Editing a minibinder against an Anaerostipes alpha/beta hydrolase

The target is an alpha/beta hydrolase from Anaerostipes.

Target sequence: MKEKAMALILPGLGYHSDKPLLYYAKKRFQKRGYKIREIVYRNLPEWSEDNLDILADIVTDQAEEQLRQIDAESYEDIVFISKSIGSVAACRMIEEWNKKWEHICFTPVNLTVPLLQPENTMVFSGTADPLINTAELKKVCKHREIPLYLIEDGNHSLETGDVLQDLRQLRRIMGIL

Starting binder, 74 residues: NRTPSENEAFREAKRVGRRLRRAIYERRGGRPTEDDYRLAELLAELRAAIRAKDAAEQRRVSAAGREVLDRVER

Co-folded model of the target and the binder:
């Protein structure tokens, strides 16, 4: 029987699906025969420290509406590939659909950390990322046995500012996928 | 583990909860109206229904929440 497989891309706000992490992750899964679907956000309020919870709710609701328009139940294999605040939505949707979908989580935010599920999740995070408490992320991933890949000195884009080093890290990341 | 019917109630309750939080946030700073008190009350009831894993209560409060939300959202 031929498997139907889908990769759902949940971008960040300023980190679009064409940025390196998501672009090359899409290419990797496309090569494996996954149908690529990209979530597109509309009319989002401006990000601020005092509205991050509300913003995550809006992102989640928009992602859920788009997932409902896709017949997700017809796919035998589904992977969520998320970035930043998109990772909050991914975790919530997997729980709310009550499914064991795979999750590749790029640069989670603090809101993501308590939501990370064991068994089907892998996480990539930069140790210089100001939007995440790396110590808490490490603790949760160790406790829940979630693979965590830390990019030393990586920012919220998993970049250090040294282009050649960043390309080496990108190759390593894609090799893990 | 939720049955399919319980899962539908849970998913709807979570979605309505997010809409209630957004409505409360967006209406902050103004003088509270009766609708603002109702939004807060419904959010508290919805959270309690979720904690209790009470699907019937989740459905009841979700429907009431949607009714108020339809009135206050544009």

Nothing here was measured in a lab: the structures and the effects of every edit are computer predictions.

What does the binder edit p.Arg19Pro do to predicted binding strength? It lowers it sharply. Arg19, in the binder's first helix, only grazes target Asp61, yet the variant has no reliable docked position. Proline lacks a backbone amide hydrogen and probably distorts this helix, which holds most of the binding residues.

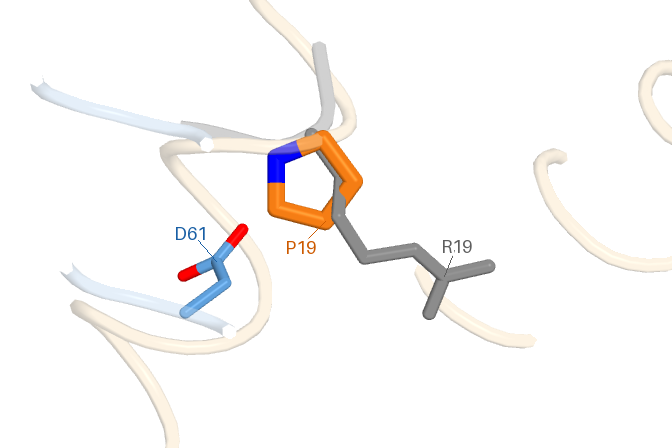
The p.Arg19Pro edit near target Asp61, with the old side chain gray, the new one orange and target residues blue. Each close-up shows one of several predicted models, with close polar atoms joined by dashes; a bond that most other predictions lack is treated as absent in the text.

How does the p.Tyr25Arg variant stack up against the parent sequence, still the starting binder? It is predicted to fall far behind. Tyr25, also in the first helix, rests against target Asn51 and Ile54; with arginine, the binder cannot be placed with confidence. A flexible, charged side chain is probably a poor cover for the nonpolar Ile54.

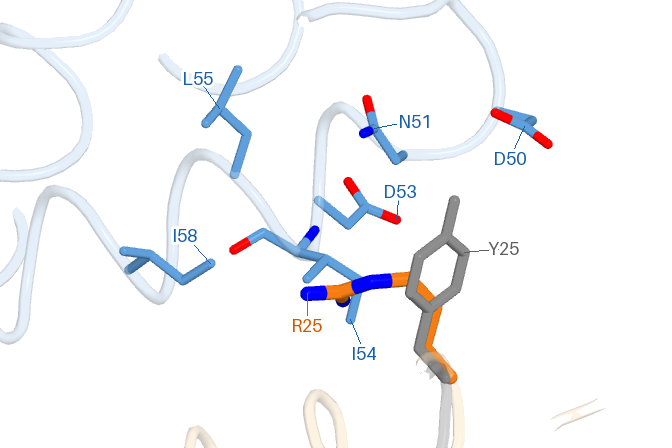
The p.Tyr25Arg variant laid onto the parent's pose, with target Asn51, Ile54 and their neighbors.

True or false: the p.Arg47Lys variant and the parent sequence are predicted to bind about equally? False; the variant does better and becomes the parent. Position 47 is in the second helix, where neither side chain keeps contact with the target. A close approach between the positive charges of binder Arg18 and target Arg92 disappears, but any link to this edit would be indirect.

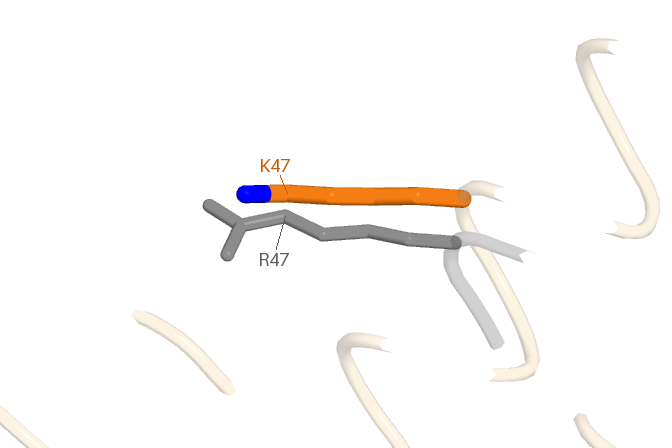
The p.Arg47Lys edit, with no target residue near enough to draw.

What is the impact of p.Glu34Ala on predicted binding? It increases, and the edit is carried forward. Neither glutamate nor alanine at this second-helix position steadily touches the target, so contacts do not explain the gain. Alanine favors helices and might steady the binder's fold.

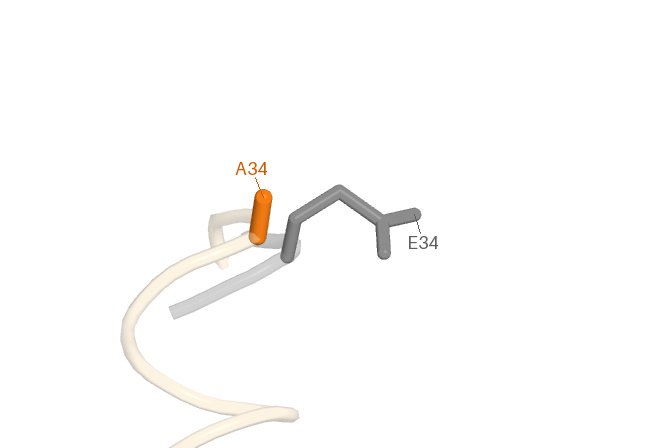
The p.Glu34Ala edit, with no target residue within drawing range.

Where does the p.Arg22Ile variant stand against the parent sequence? It is far ahead in predicted binding and becomes the new parent. Arg22, in the first helix, lay against target Ile58 and formed a salt bridge with Asp61. Isoleucine gives up that bridge but packs against target Ile54, Asp57, Ile58 and Asp61. Binder Arg18 also loses its bridge to Asp61, while binder Arg15 settles against target Glu64. Covering the two target isoleucines with a nonpolar side chain appears to be worth more than the lost charge pairs.

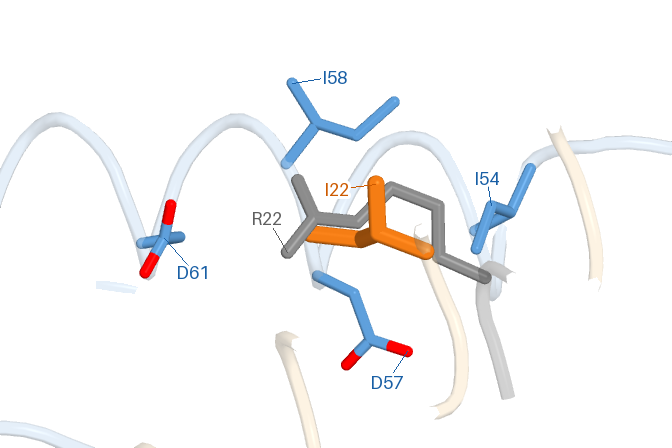
The p.Arg22Ile edit among target Ile54, Asp57, Ile58 and Asp61.

Is it true that p.Tyr25Leu leaves predicted binding about where the parent sequence has it? No; the variant is much worse. Leucine still touches target Ile54, as tyrosine did, but binder Ile22 loses its own contact with that residue. Nonpolar character alone seems insufficient at position 25, and the broad ring may help seat its neighbor.

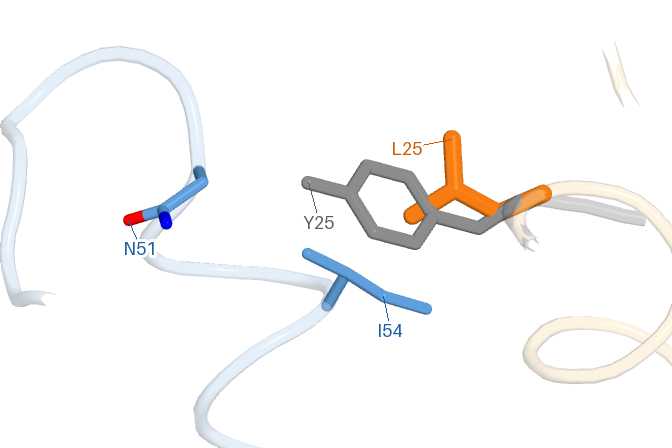
The p.Tyr25Leu edit beside target Asn51 and Ile54.

How does p.Tyr25Ile affect predicted binding strength? It decreases. Isoleucine keeps the contact with target Ile54, while binder Ile22 slips away from target Asp61. The penalty is milder than with leucine, for reasons the contacts leave unclear, but neither aliphatic side chain replaces the ring.

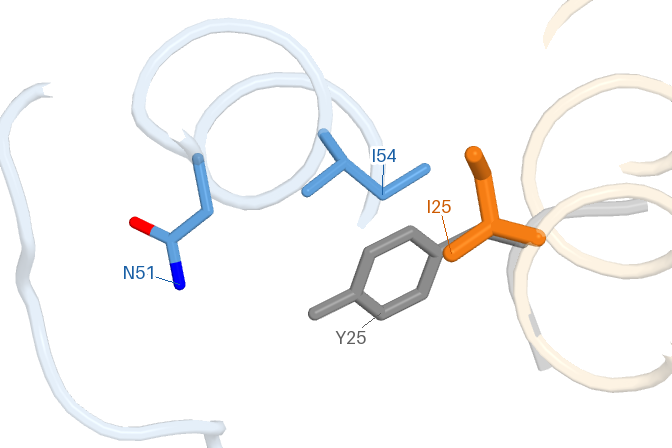
The p.Tyr25Ile edit beside target Asn51 and Ile54.

How does the p.Phe10Tyr variant compare with the parent sequence? The two are roughly level in the prediction, and the parent stays. Phe10, early in the first helix, lies against target Glu95 and Glu96. Tyrosine keeps both contacts and adds a hydrogen bond to Glu95, while binder Ile22 loses touch with target Ile54. An extra hydrogen bond may bring little where water can already satisfy both partners.

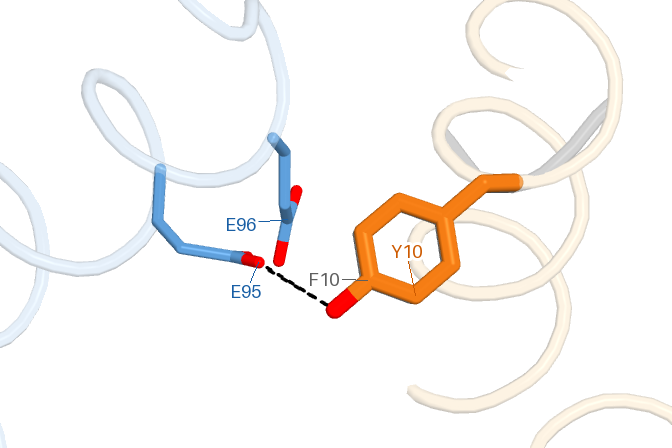
The p.Phe10Tyr edit next to target Glu95 and Glu96.

True or false: p.Ile22Val and the parent sequence have about the same predicted binding? False; the variant is worse. Of the four target residues that isoleucine reaches, valine, one carbon smaller, keeps only Ile58. The salt bridge to target Glu64 also passes from binder Arg18 to Arg15. Position 22 seems to need enough nonpolar bulk to span the patch.

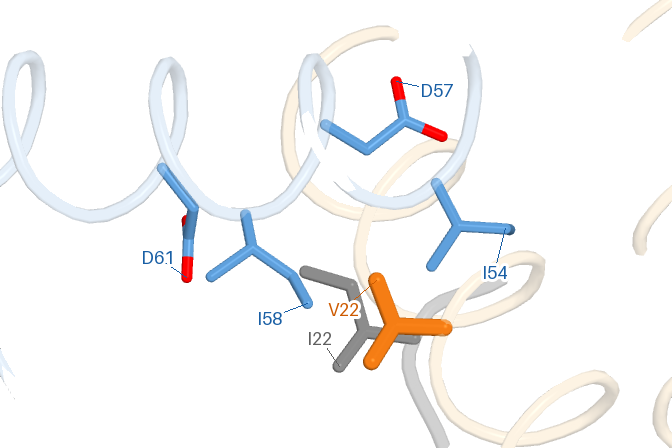
The p.Ile22Val edit among target Ile54, Asp57, Ile58 and Asp61.

What effect does p.Tyr25Phe have on predicted binding? It is essentially unaffected, and the parent keeps its tyrosine. Phenylalanine rests on target Ile54 just as tyrosine does. Alongside the losses with arginine, leucine and isoleucine, this suggests that the aromatic ring matters and the hydroxyl is dispensable.

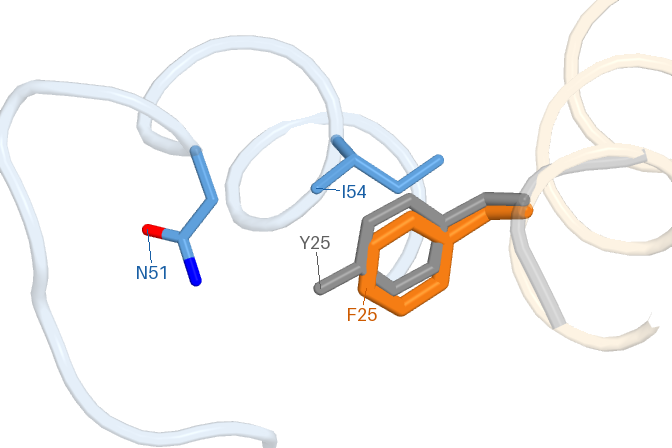
The p.Tyr25Phe edit beside target Asn51 and Ile54.

How does the p.Arg11Tyr variant fare against the parent sequence? Its predicted binding is far behind. Arg11, in the first helix, packs against target Glu96 and Trp97, despite sitting near the like charge of target Arg68. Tyrosine removes that repulsion but touches Glu95 and Glu96, leaving Trp97, and binder Ile22 loses target Ile54. The rigid ring may fit poorly where arginine's slender chain lay.

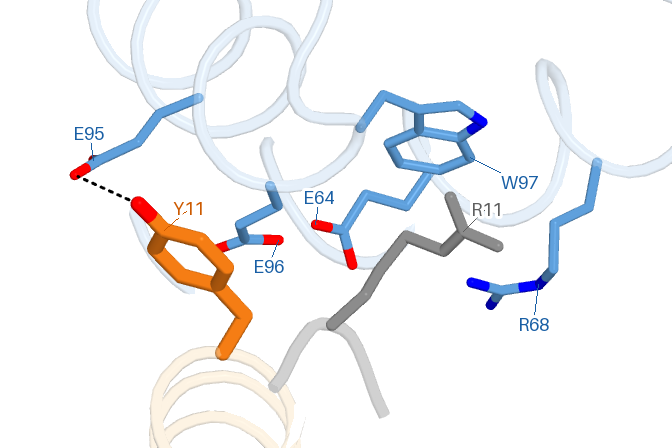
The p.Arg11Tyr edit with target Glu64, Arg68, Glu95, Glu96 and Trp97.

Is the p.Arg18Ala variant predicted to bind about as well as the parent sequence? No; it is far worse, with no dependable binding pose. From the middle of the first helix, Arg18 packs against target Asp57 and Thr60 and forms salt bridges with Glu64 and Glu96. Alanine has neither the reach nor the charge for this, so the arginine probably anchors the binder between two acidic target helices.

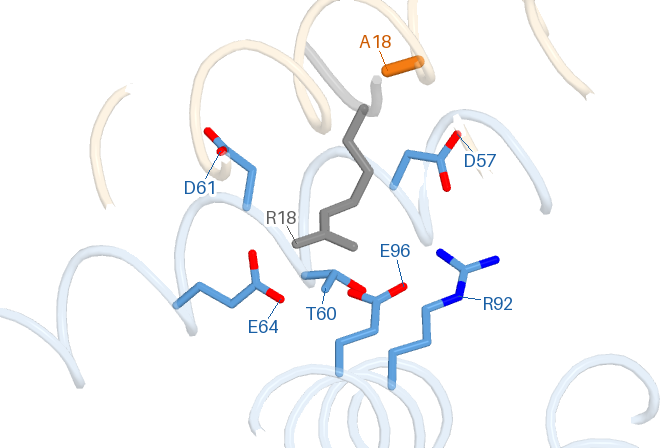
The p.Arg18Ala edit with target Asp57, Thr60, Asp61, Glu64, Arg92 and Glu96.

What does p.Arg11Met do to predicted binding strength? It reduces it, though less than tyrosine did. Methionine keeps the packing on target Glu96 and Trp97 and removes the charge beside Arg68, but binder Arg15 loses target Glu64 and binder Ile22 loses target Asp61. A long, flexible chain appears to do part of arginine's job; the positive charge may also help on this largely acidic surface.

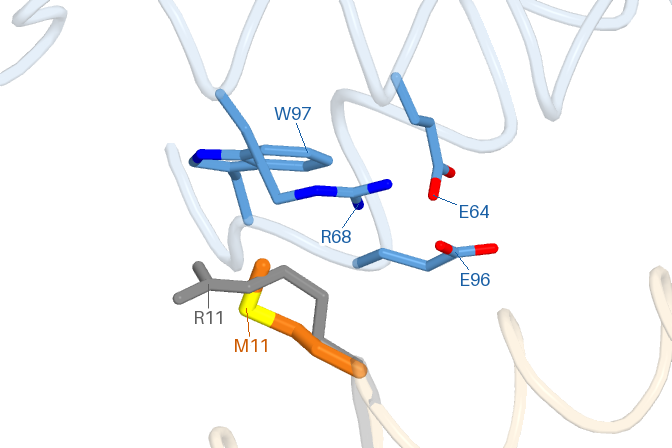
The p.Arg11Met edit with target Glu64, Arg68, Glu96 and Trp97.

How does the p.Lys14Tyr variant measure up to the parent sequence? It is predicted to trail. Both side chains at this first-helix position contact target Glu96. Binder Arg2 gains a contact with target Asn98, but binder Asn7 loses its hydrogen bond to the Glu96 backbone, and binder Arg21 comes near the like charge of target Arg92. Lysine's charge and flexibility probably suit the glutamate better than a neutral ring does.

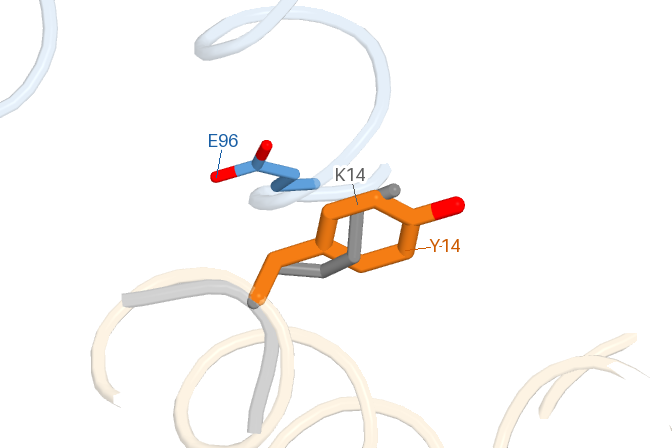
The p.Lys14Tyr edit next to target Glu96.

True or false: the p.Asn7Gln variant and the parent sequence are about equal in predicted binding? True, and the parent is retained. Asn7, near the start of the first helix, hydrogen-bonds to the backbone of target Glu96 and touches Asn98. The longer glutamine keeps both and also reaches the Glu95 backbone. Binder Arg11 gains a bond to the Glu96 backbone, but binder Arg2 loses its bond to Glu95 and binder Arg18 nears target Arg92. Gains and losses may simply cancel.

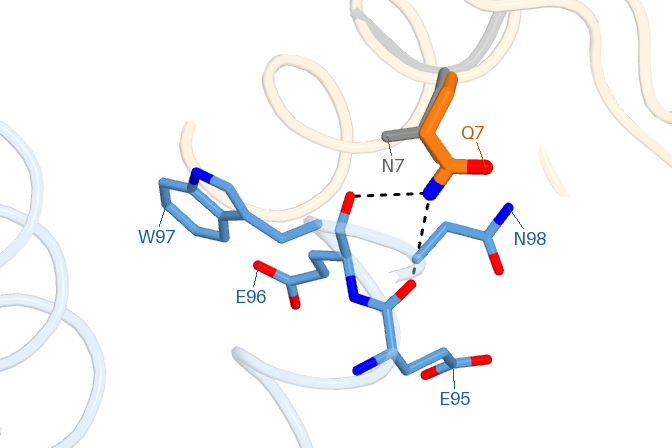
The p.Asn7Gln edit with target Glu95, Glu96, Trp97 and Asn98.

What is the impact of p.Arg11Val on predicted binding? It drops steeply. Valine still touches target Glu96 and Trp97, but three other binder residues lose contacts: Arg2 with the target's Glu95 backbone, Asn7 with Asn98, and Ile22 with Ile54. Short, branched and less suited to helices, valine may change how the whole helix sits. All three replacements at position 11 remove the like-charge pairing, and none matches arginine.

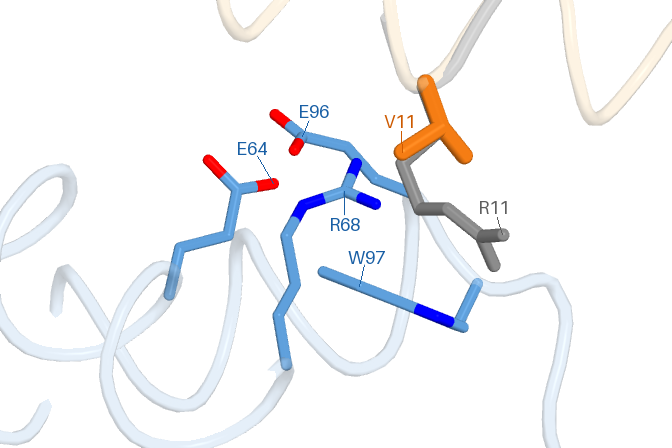
The p.Arg11Val edit with target Glu64, Arg68, Glu96 and Trp97.

The best design overall carries p.Arg22Ile, p.Glu34Ala and p.Arg47Lys. It has a confidently modelled interface and is predicted to bind far better than the starting binder.

Final sequence: NRTPSENEAFREAKRVGRRLRIAIYERRGGRPTADDYRLAELLAELKAAIRAKDAAEQRRVSAAGREVLDRVER

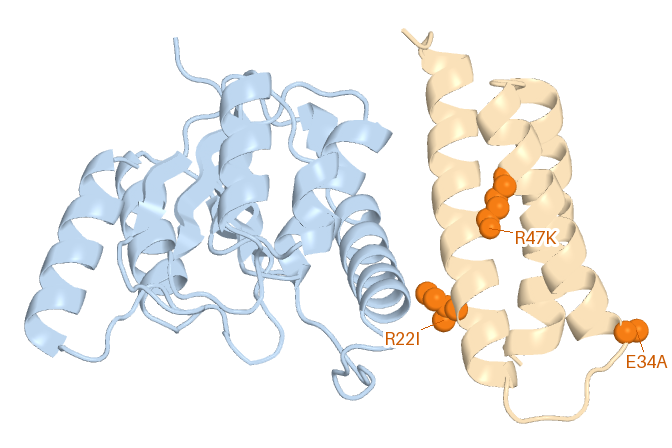
The whole final complex, with the target pale blue, the binder pale orange and side chains that differ from the start as orange spheres.

What does this target want from a binder? The predictions favor an unbroken helix with nonpolar residues toward one end and long, positive ones through the middle. Against target Ile54 and Ile58, they favor isoleucine at binder position 22 and an aromatic ring, tyrosine or phenylalanine, at 25. Against the acidic surface, they favor Arg18 bridging target Glu64 and Glu96, Lys14 beside Glu96, and Arg11 lying on Glu96 and Trp97. Binder Arg2, Arg15 and Arg21 also make contacts, but were never varied. Position 7 accepts either amide side chain and position 10 either phenylalanine or tyrosine, with no predicted reward for the added hydrogen bonds. Away from the interface, Ala34 and Lys47 are favored for uncertain reasons.

The same predictions argue against proline within the binding helix, arginine or valine at 22, a non-aromatic residue at 25, and trading the positive side chains at 11, 14 or 18 for neutral ones, even to relieve an apparent repulsion.